Researcher: The target is small ribosomal subunit protein bS20 from an Acidobacteriota bacterium: MANIRSAEKQRRQAAKAQVRNRTGKSRLKSALKKARTAIAGGDTDINILRSGYSEIDKAARRGLIKNNTADRYKSRLAAAAKRVAK

The starting binder is a nanobody, numbered sequentially along its chain: EVQLQASGGGLVQAGGSLRLSCAASRSIAGVSFAGWYRQAPGKQRELVASILPYDLILYPDSVKGRFAISRDNAENTVYLQMNSLKPEDTAVYYCNTEKGYSSSFWGQGTQVTVSS

Here is the predicted structure of the unmutated complex.
């Protein structure tokens, strides 16, 4: 049974985690949109793709998305890039 | 820590071919990046070939159609086949791998000299 100090610490940590999670999901969404938009415009710059992969992997490591979801996002980025890069 | 050793450089006439090898001291299966860079005197190091996850292979326009990167996970080796070489391809060539998100490993360079 948690005492008052332990309960307050847990509540404070939960609030920080909620902000961090929302920021992380927004960062991932922005990185994916940037990569997908660039590829759709014919741009397969390696830095765009590496940044996209990195942001997907970070989100998976932080538990924001499941590993299967991360694999699917990366596989789809690679497939899109292959169609454009020839 | 992965140690990389690049080899296969040399002197070749324009229009010729060379095959560079980059032997790794440990398994390269599962690396997040494998690539070749080159650096000519007085210039910045530039990427000339890369393998990304899901076998995505990318080349800059300056070498596209002439260079081909490949890897052999059983031999822990990354290759660069260079065809139709030009004097402007003269540089020291370096191989590089990255594993996970922060581990980057570089090999010693190998000199490629293309005479006209």
């Amino acid at each position: 049974m948690a005492n008052i100090r332990s309960a307050e610490k847990q509540r404070r940590q939960a609030a920080k985690a909620q902000v961090r999670n929302r920021t992380g999901k927004s960062r991932l969404k922005s990185a994916l949109k940037k990569a997908r938009t660039a590829i759709a415009g014919g741009d397969t710059d390696i830095n765009i793709l590496r940044s996209g992969y990195s942001e997907i992997d970070k989100a998976a490591r932080r538990g924001l998305i499941k590993n299967n979801t991360a694999d699917r996002y990366k596989s789809r980025l690679a497939a899109a890039a292959k169609r454009v890069a020839k | 820590e992965v140690q990389l050793q690049a080899s296969g450089g040399g002197l070749v006439q324009a229009g010729g071919s060379l095959r560079l090898s980059c032997a790794a001291s440990r398994s390269i299966a599962g690396v997040s990046f494998a690539g070749w860079y080159r650096q000519a005197p007085g210039k910045q190091r530039e990427l000339v070939a890369s393998i990304l996850p899901y076998d995505l292979i990318l080349y800059p326009d300056s070498v596209k159609g002439r260079f081909a990167i490949s890897r052999d996970n059983a031999e822990n080796t990354v290759y660069l086949q260079m065809n139709s070489l030009k004097p402007e391809d003269t540089a020291v060539y370096y191989c590089n791998t990255e594993k996970g998100y922060s581990s980057s490993f570089w090999g010693q360079g190998t000199q490629v000299t293309v005479s006209s």

Where do they meet?

Modeller: On a helical surface of the target. From the binder's CDR2, Leu52, Pro53, Leu56 and Leu58 cover target Ile46, Leu49, Tyr53, Ala78 and Ala81, while Tyr54 reaches target Asp71, Lys74, Ser75 and Lys82. CDR1's Phe33 rests on target Ile46 and Arg50, and CDR3's Glu98 forms a salt bridge with that arginine. All structures and binding changes here are computed, not measured.

Researcher: Does methionine in place of binder Pro53, with glutamine in place of Leu56, leave binding unchanged?

Modeller: No, predicted binding falls sharply, and no reliable pose emerges. Pro53 lies against target Tyr53 and hydrogen-bonds to it through the backbone; Leu56 covers target Leu49, Ala78, Ala81 and Lys82. Losing proline's rigidity or putting an amide on that largely nonpolar patch could each be responsible.

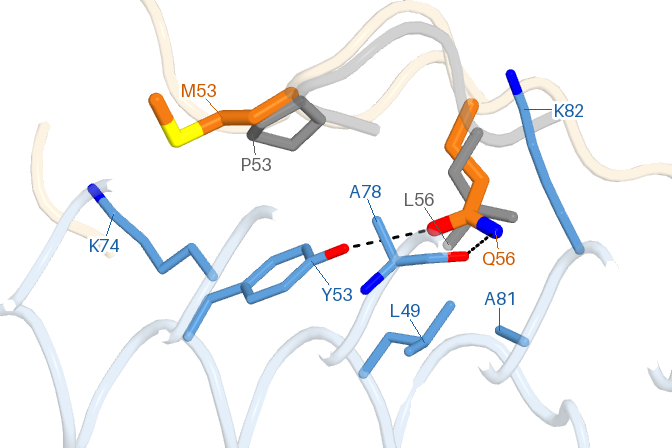
Methionine at binder 53 and glutamine at 56 near target Leu49, Tyr53 and Ala78, with old side chains gray, new ones orange and target residues blue. Only one of the repeated predictions is pictured each time, with dashes for its possible hydrogen bonds; the text follows the consensus of the predictions, so the two can differ.

Researcher: How would you categorise methionine in place of binder Phe33, with serine in place of Ile57?

Modeller: Affinity-enhancing, by prediction, so this becomes the parent sequence. Met33 keeps target Arg50 but releases Ile46, which binder Ser50 now touches. Binder Tyr37 gains a hydrogen bond to Arg50, and Leu47 settles against it. Position 57 has no lasting target contact either way, and the substitutions' shares cannot be separated.

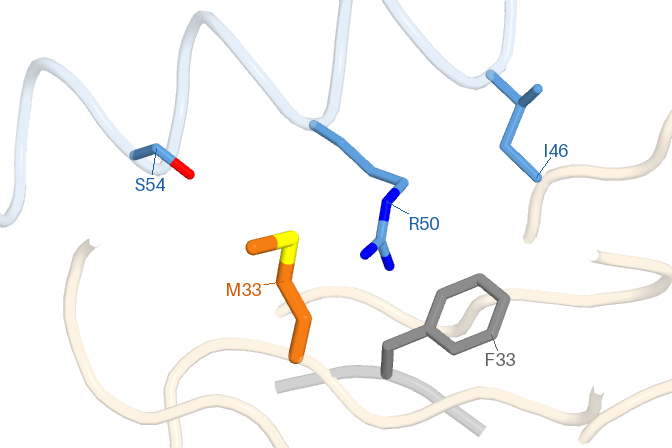
Methionine at binder 33 near target Ile46, Arg50 and Ser54.

Researcher: Does tyrosine in place of binder Leu52, with phenylalanine in place of Tyr54, enhance affinity over the parent sequence?

Modeller: No, predicted affinity is greatly diminished, with no dependable placement. Leu52 sits against target Leu49, Arg50 and Tyr53, where a ring needs more room. Phe54 lacks the hydroxyl for bonding to target Asp71's backbone. This step alone cannot say which matters.

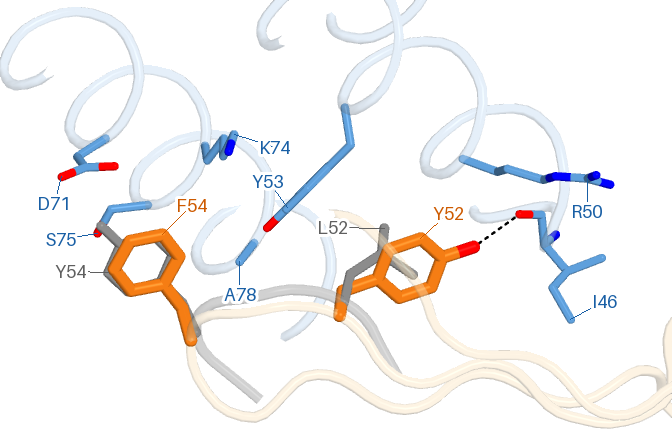
Tyrosine at binder 52 and phenylalanine at 54 near target Arg50, Tyr53 and Asp71.

Researcher: How is the favourability of binding affected by valine in place of binder Leu52 and serine in place of Asp55?

Modeller: It drops steeply in the prediction, leaving the pose uncertain. Shorter valine may fail to reach target Leu49 and Tyr53. Asp55 only grazes target Lys82, but its charge or its influence on the loop could also count.

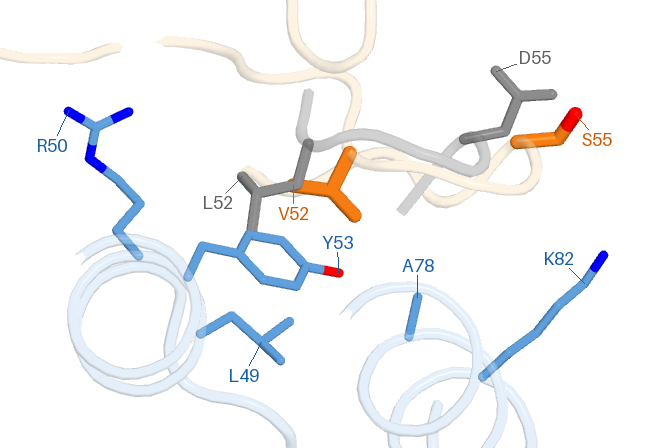
Valine at binder 52 and serine at 55 near target Leu49, Tyr53 and Lys82.

Researcher: Is binding unchanged with phenylalanine in place of binder Tyr54 and tryptophan in place of Tyr101?

Modeller: Yes, predicted binding is about the same, and the parent sequence stays. Phe54 loses the hydrogen bond to target Asp71 but lies against Asp71, Lys74 and Ser75 and keeps its backbone bond to Lys82. In CDR3, Tyr101 only brushes target Ser54 and Arg61, whereas Trp101 rests on Asp57 and Arg61, without a net benefit.

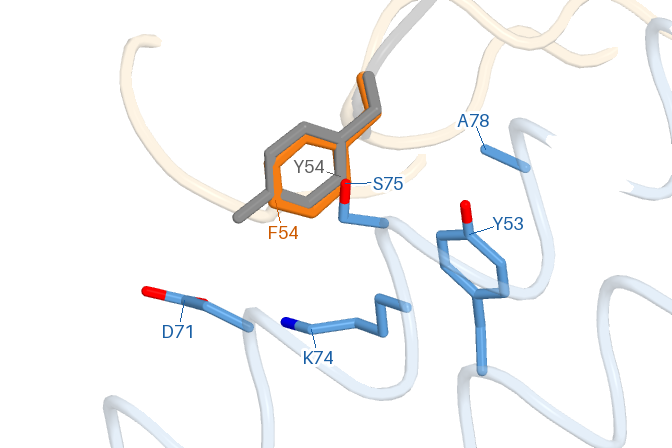
Phenylalanine at binder 54 near target Asp71, Lys74 and Ser75.

Researcher: Which category fits threonine in place of binder Leu56, with arginine in place of Tyr101?

Modeller: Strongly affinity-reducing, as modelled, with no trustworthy pose. Threonine offers target Ala78 and Ala81 less nonpolar surface than leucine does. Arg101 might also be repelled by target Arg61, though target Asp57 is nearby too.

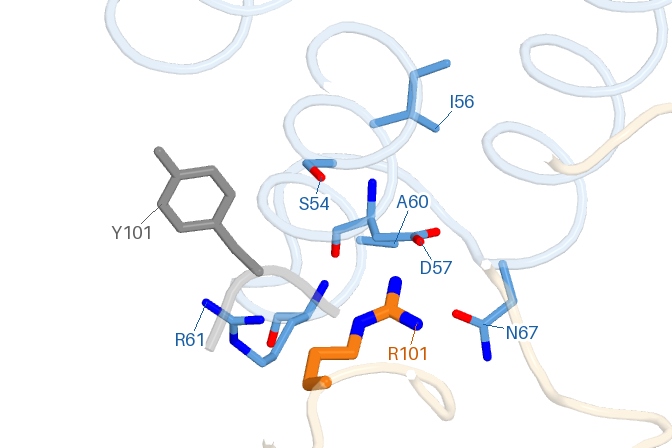
Arginine at binder 101, overlaid on the parent's pose, near target Ser54, Asp57 and Arg61.

Researcher: Does aspartate in place of binder Leu52, with asparagine in place of Tyr54, improve on the parent's affinity?

Modeller: No, computed affinity is far lower, and the binder finds no convincing position. Aspartate brings a charge beside target Leu49 and Tyr53, where shedding water is probably costly. Asparagine removes the ring lying along target Lys74 and Ser75.

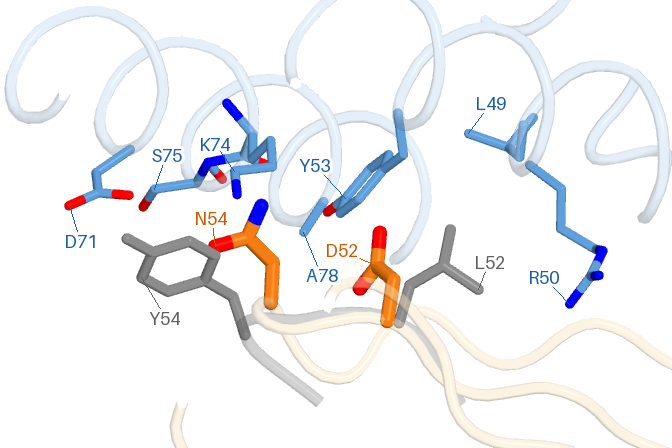
Aspartate at binder 52 and asparagine at 54, overlaid on the parent's pose, near target Leu49, Tyr53 and Lys74.

Researcher: What happens to the favourability of binding with phenylalanine in place of binder Tyr54, on its own?

Modeller: It is essentially unaffected in the prediction, so Tyr54 stays. The hydrogen bond to target Asp71 goes, while the ring's contacts and the backbone bond to target Lys82 remain. The hydroxyl therefore seems dispensable. That points to Tyr52, alone or in combination, as the trouble in the earlier pairing on this parent.

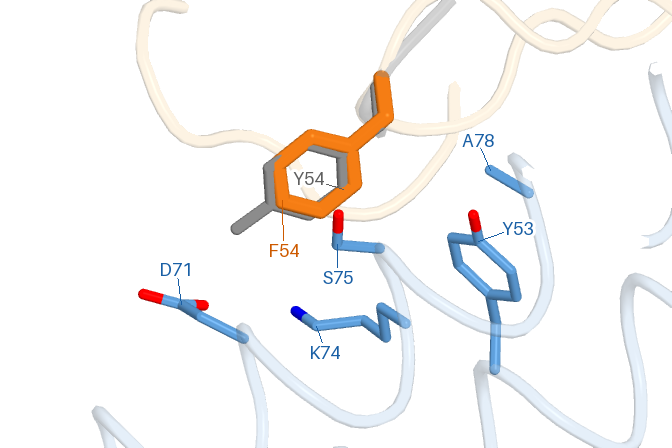
Phenylalanine at binder 54 beside target Asp71, Lys74 and Ser75.

Researcher: Do phenylalanine in place of binder Met33 and tryptophan in place of Tyr101 leave binding unchanged?

Modeller: No, predicted binding goes up, and both enter the parent sequence. Trp101 spreads over target Arg50, Tyr53 and Ser54 and hydrogen-bonds to Asp57, a job suited to its broad ring and NH. The restored Phe33 only skims target Ile46 and Arg50. Binder Leu52 gains target Ile46, while the contacts gained earlier by binder Tyr37, Leu47 and Ser50 disappear. Since Trp101 brought no gain alongside Met33 and Phe54, its benefit may depend on Phe33.

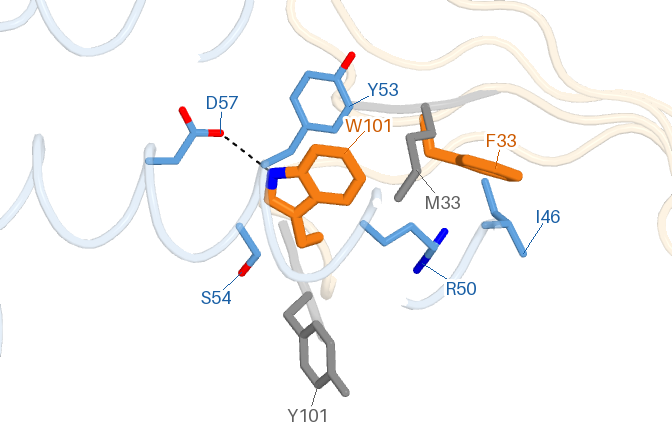
Tryptophan at binder 101 and phenylalanine at 33, with the old binder overlaid on the new pose, near target Arg50, Tyr53 and Asp57.

Researcher: How would you class leucine in place of binder Phe33, with tyrosine in place of Leu58?

Modeller: Affinity-reducing, according to the prediction. Leu33 rests on target Arg50. Tyr58 keeps target Ile46 but trades Leu49 for Asp45, while binder Leu56 picks up Leu49. Leucine may suit the hydrophobic patch better at 58, but the loss could equally come from 33.

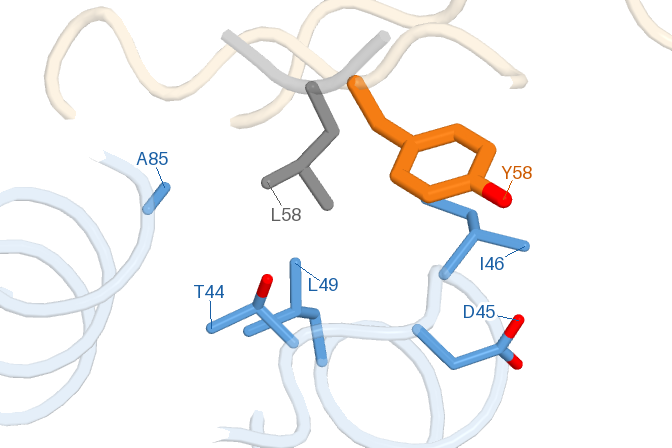
Tyrosine at binder 58 near target Asp45, Ile46 and Leu49.

Researcher: Is affinity enhanced by tyrosine in place of binder Phe33, with glutamate in place of Leu56?

Modeller: No, it is predicted to be much diminished, with no settled pose. Leu56 here touches target Tyr53, Ala78, Ala81 and Lys82. Glutamate might pair with the lysine, but would probably bury charge against the alanines. The effect of the added hydroxyl at 33 is unresolved.

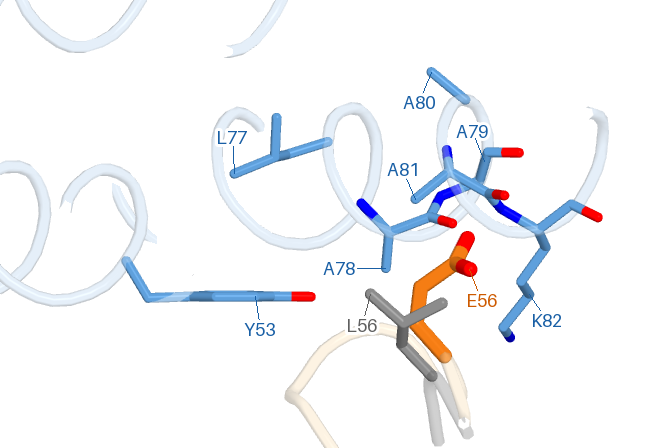
Glutamate at binder 56, overlaid on the parent's pose, near target Ala78, Ala81 and Lys82.

Researcher: How does the favourability of binding respond to aspartate in place of binder Leu52 and methionine in place of Leu58?

Modeller: It goes far down in the prediction, without a credible pose. Both leucines cover target Ile46 and Leu49, and Leu52 also meets target Tyr53. Methionine remains nonpolar, so aspartate's charge is the likelier cause, though it is not isolated.

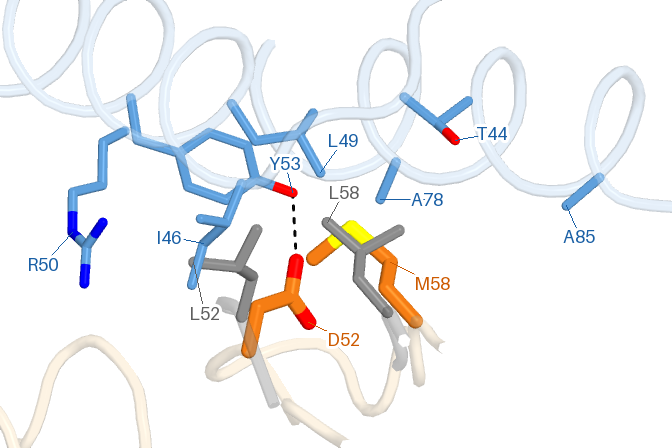
Aspartate at binder 52 and methionine at 58 near target Ile46, Leu49 and Tyr53.

Researcher: Is binding left unchanged by tyrosine in place of binder Leu52 alone?

Modeller: No, modelled binding goes up, and Tyr52 joins the parent sequence. It touches the same target residues, Ile46, Leu49 and Tyr53, perhaps covering them more fully. Binder Phe33 settles onto target Ile46, binder Leu56 reaches target Leu49, and binder Asp55 gains a backbone hydrogen bond to target Lys82. Binder Leu58 leaves Ile46, and Tyr54 loses its bond to target Asp71's backbone while still hydrogen-bonding to that residue. Tyr52 fared badly alongside Met33, Phe54 and Tyr101, so its value apparently depends on its surroundings.

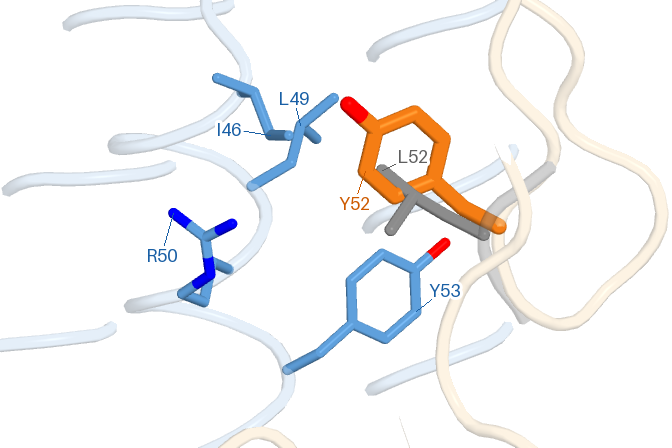
Tyrosine at binder 52 near target Ile46, Leu49 and Tyr53.

Researcher: What category does asparagine in place of binder Tyr54 fall into?

Modeller: Heavily affinity-reducing, as computed, and the pose shifts. Asn54 bonds to target Ala78's backbone and holds Lys82, but abandons Asp71, Lys74 and Ser75. Binder Phe33 and Tyr52 leave target Ile46, and binder Pro53 loses its bond to target Tyr53. New contacts from binder Phe33, Leu47 and Ser50 do not compensate. Since phenylalanine was tolerated at 54, the ring appears to be the anchor.

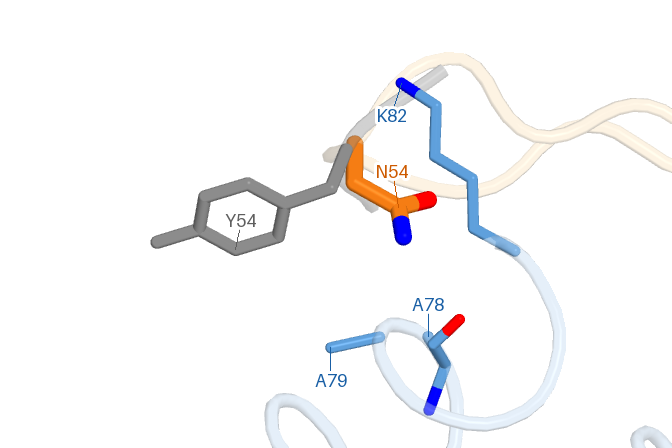
Asparagine at binder 54, with the old binder overlaid on the new pose, near target Ala78, Ala79 and Lys82.

Researcher: Does tyrosine in place of binder Leu56 give higher affinity than the parent sequence?

Modeller: No, predicted affinity is far lower, and no pose is well supported. Leucine fits among target Leu49, Ala78, Ala81 and Lys82, a space probably too tight for the ring. This single substitution shows the position itself is sensitive.

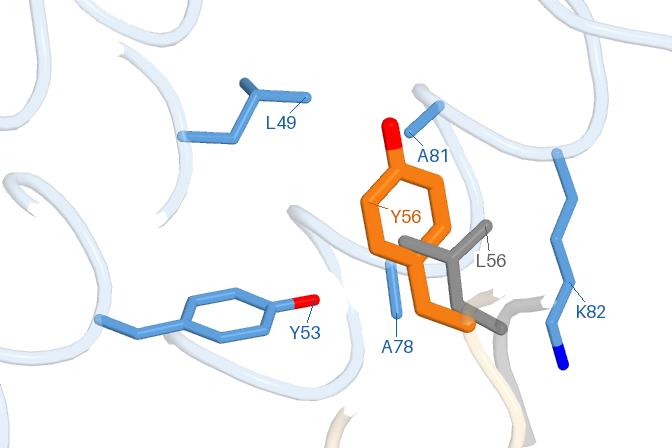
Tyrosine at binder 56 near target Leu49, Ala78, Ala81 and Lys82.

Researcher: How is favourability affected by leucine in place of binder Phe33 and isoleucine in place of Leu56?

Modeller: Predicted favourability falls a long way, with the placement unresolved. Isoleucine matches leucine's size but branches nearer the backbone, which may spoil the fit against target Ala78 and Ala81. Removing Phe33's ring from target Ile46 may contribute too.

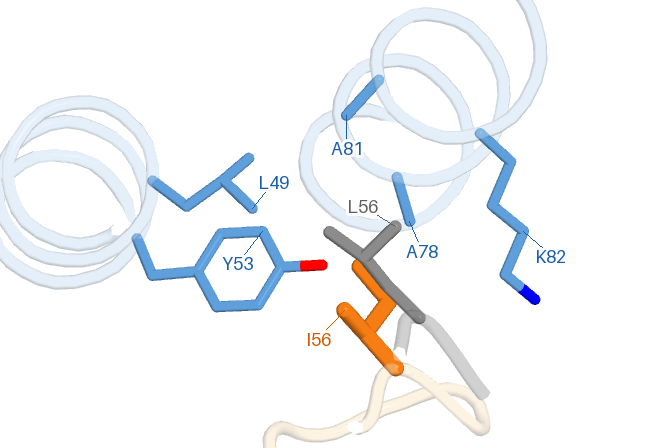
Isoleucine at binder 56 near target Leu49, Ala78 and Ala81.

Researcher: Do leucine in place of binder Ala34 and alanine in place of Leu56 leave binding unchanged?

Modeller: No, predicted binding goes down greatly. Ala56 retains only target Ala78, although binder Leu58 takes up target Leu49. Hydrogen bonds vanish from binder Tyr54, Asp55 and Lys64 to target Asp71, Lys82 and Ala85, respectively. Alanine probably underfills the site. CDR1 position 34 makes no lasting target contact either way, but leucine there could disturb the fold.

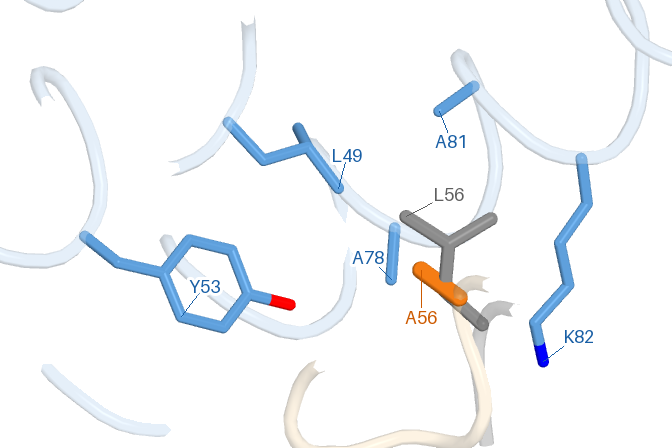
Alanine at binder 56 near target Leu49, Ala78 and Ala81.

Researcher: Which design comes out best?

Modeller: The one carrying Tyr52, Ser57 and Trp101, with Phe33 restored. It is predicted to bind far better than the start, with a confidently modelled interface: EVQLQASGGGLVQAGGSLRLSCAASRSIAGVSFAGWYRQAPGKQRELVASIYPYDLSLYPDSVKGRFAISRDNAENTVYLQMNSLKPEDTAVYYCNTEKGWSSSFWGQGTQVTVSS

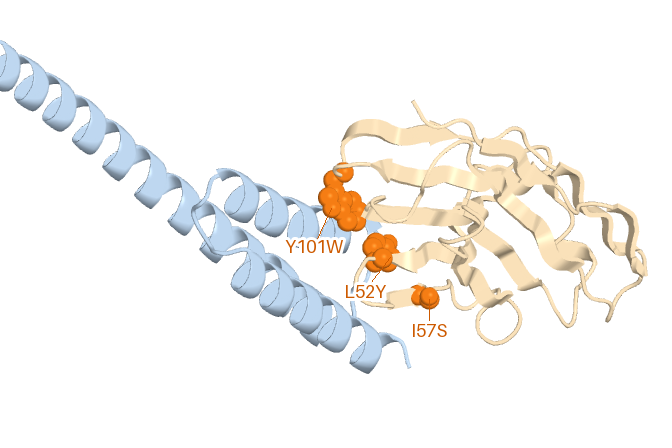
The final complex, with the target pale blue, the binder pale orange and side chains that differ from the start as orange spheres.

Researcher: What does this target want from a binder?

Modeller: The predictions favour a close nonpolar fit led by CDR2. Binder 56 does best as leucine, against target Leu49, Ala78, Ala81 and Lys82; every replacement fared much worse, though only tyrosine was tried alone. Binder 54 needs an aromatic ring along target Lys74 and Ser75, with the hydroxyl apparently optional. Binder 52 suits leucine, or tyrosine when Phe33 and Trp101 are present, over target Ile46, Leu49 and Tyr53. Around these, the favoured design keeps Pro53 against target Tyr53, Glu98 paired with target Arg50, and Trp101 bonded to target Asp57. The predictions argue against small or charged side chains at binder 52, losing the ring at 54, and changing the size, branching or polarity of Leu56.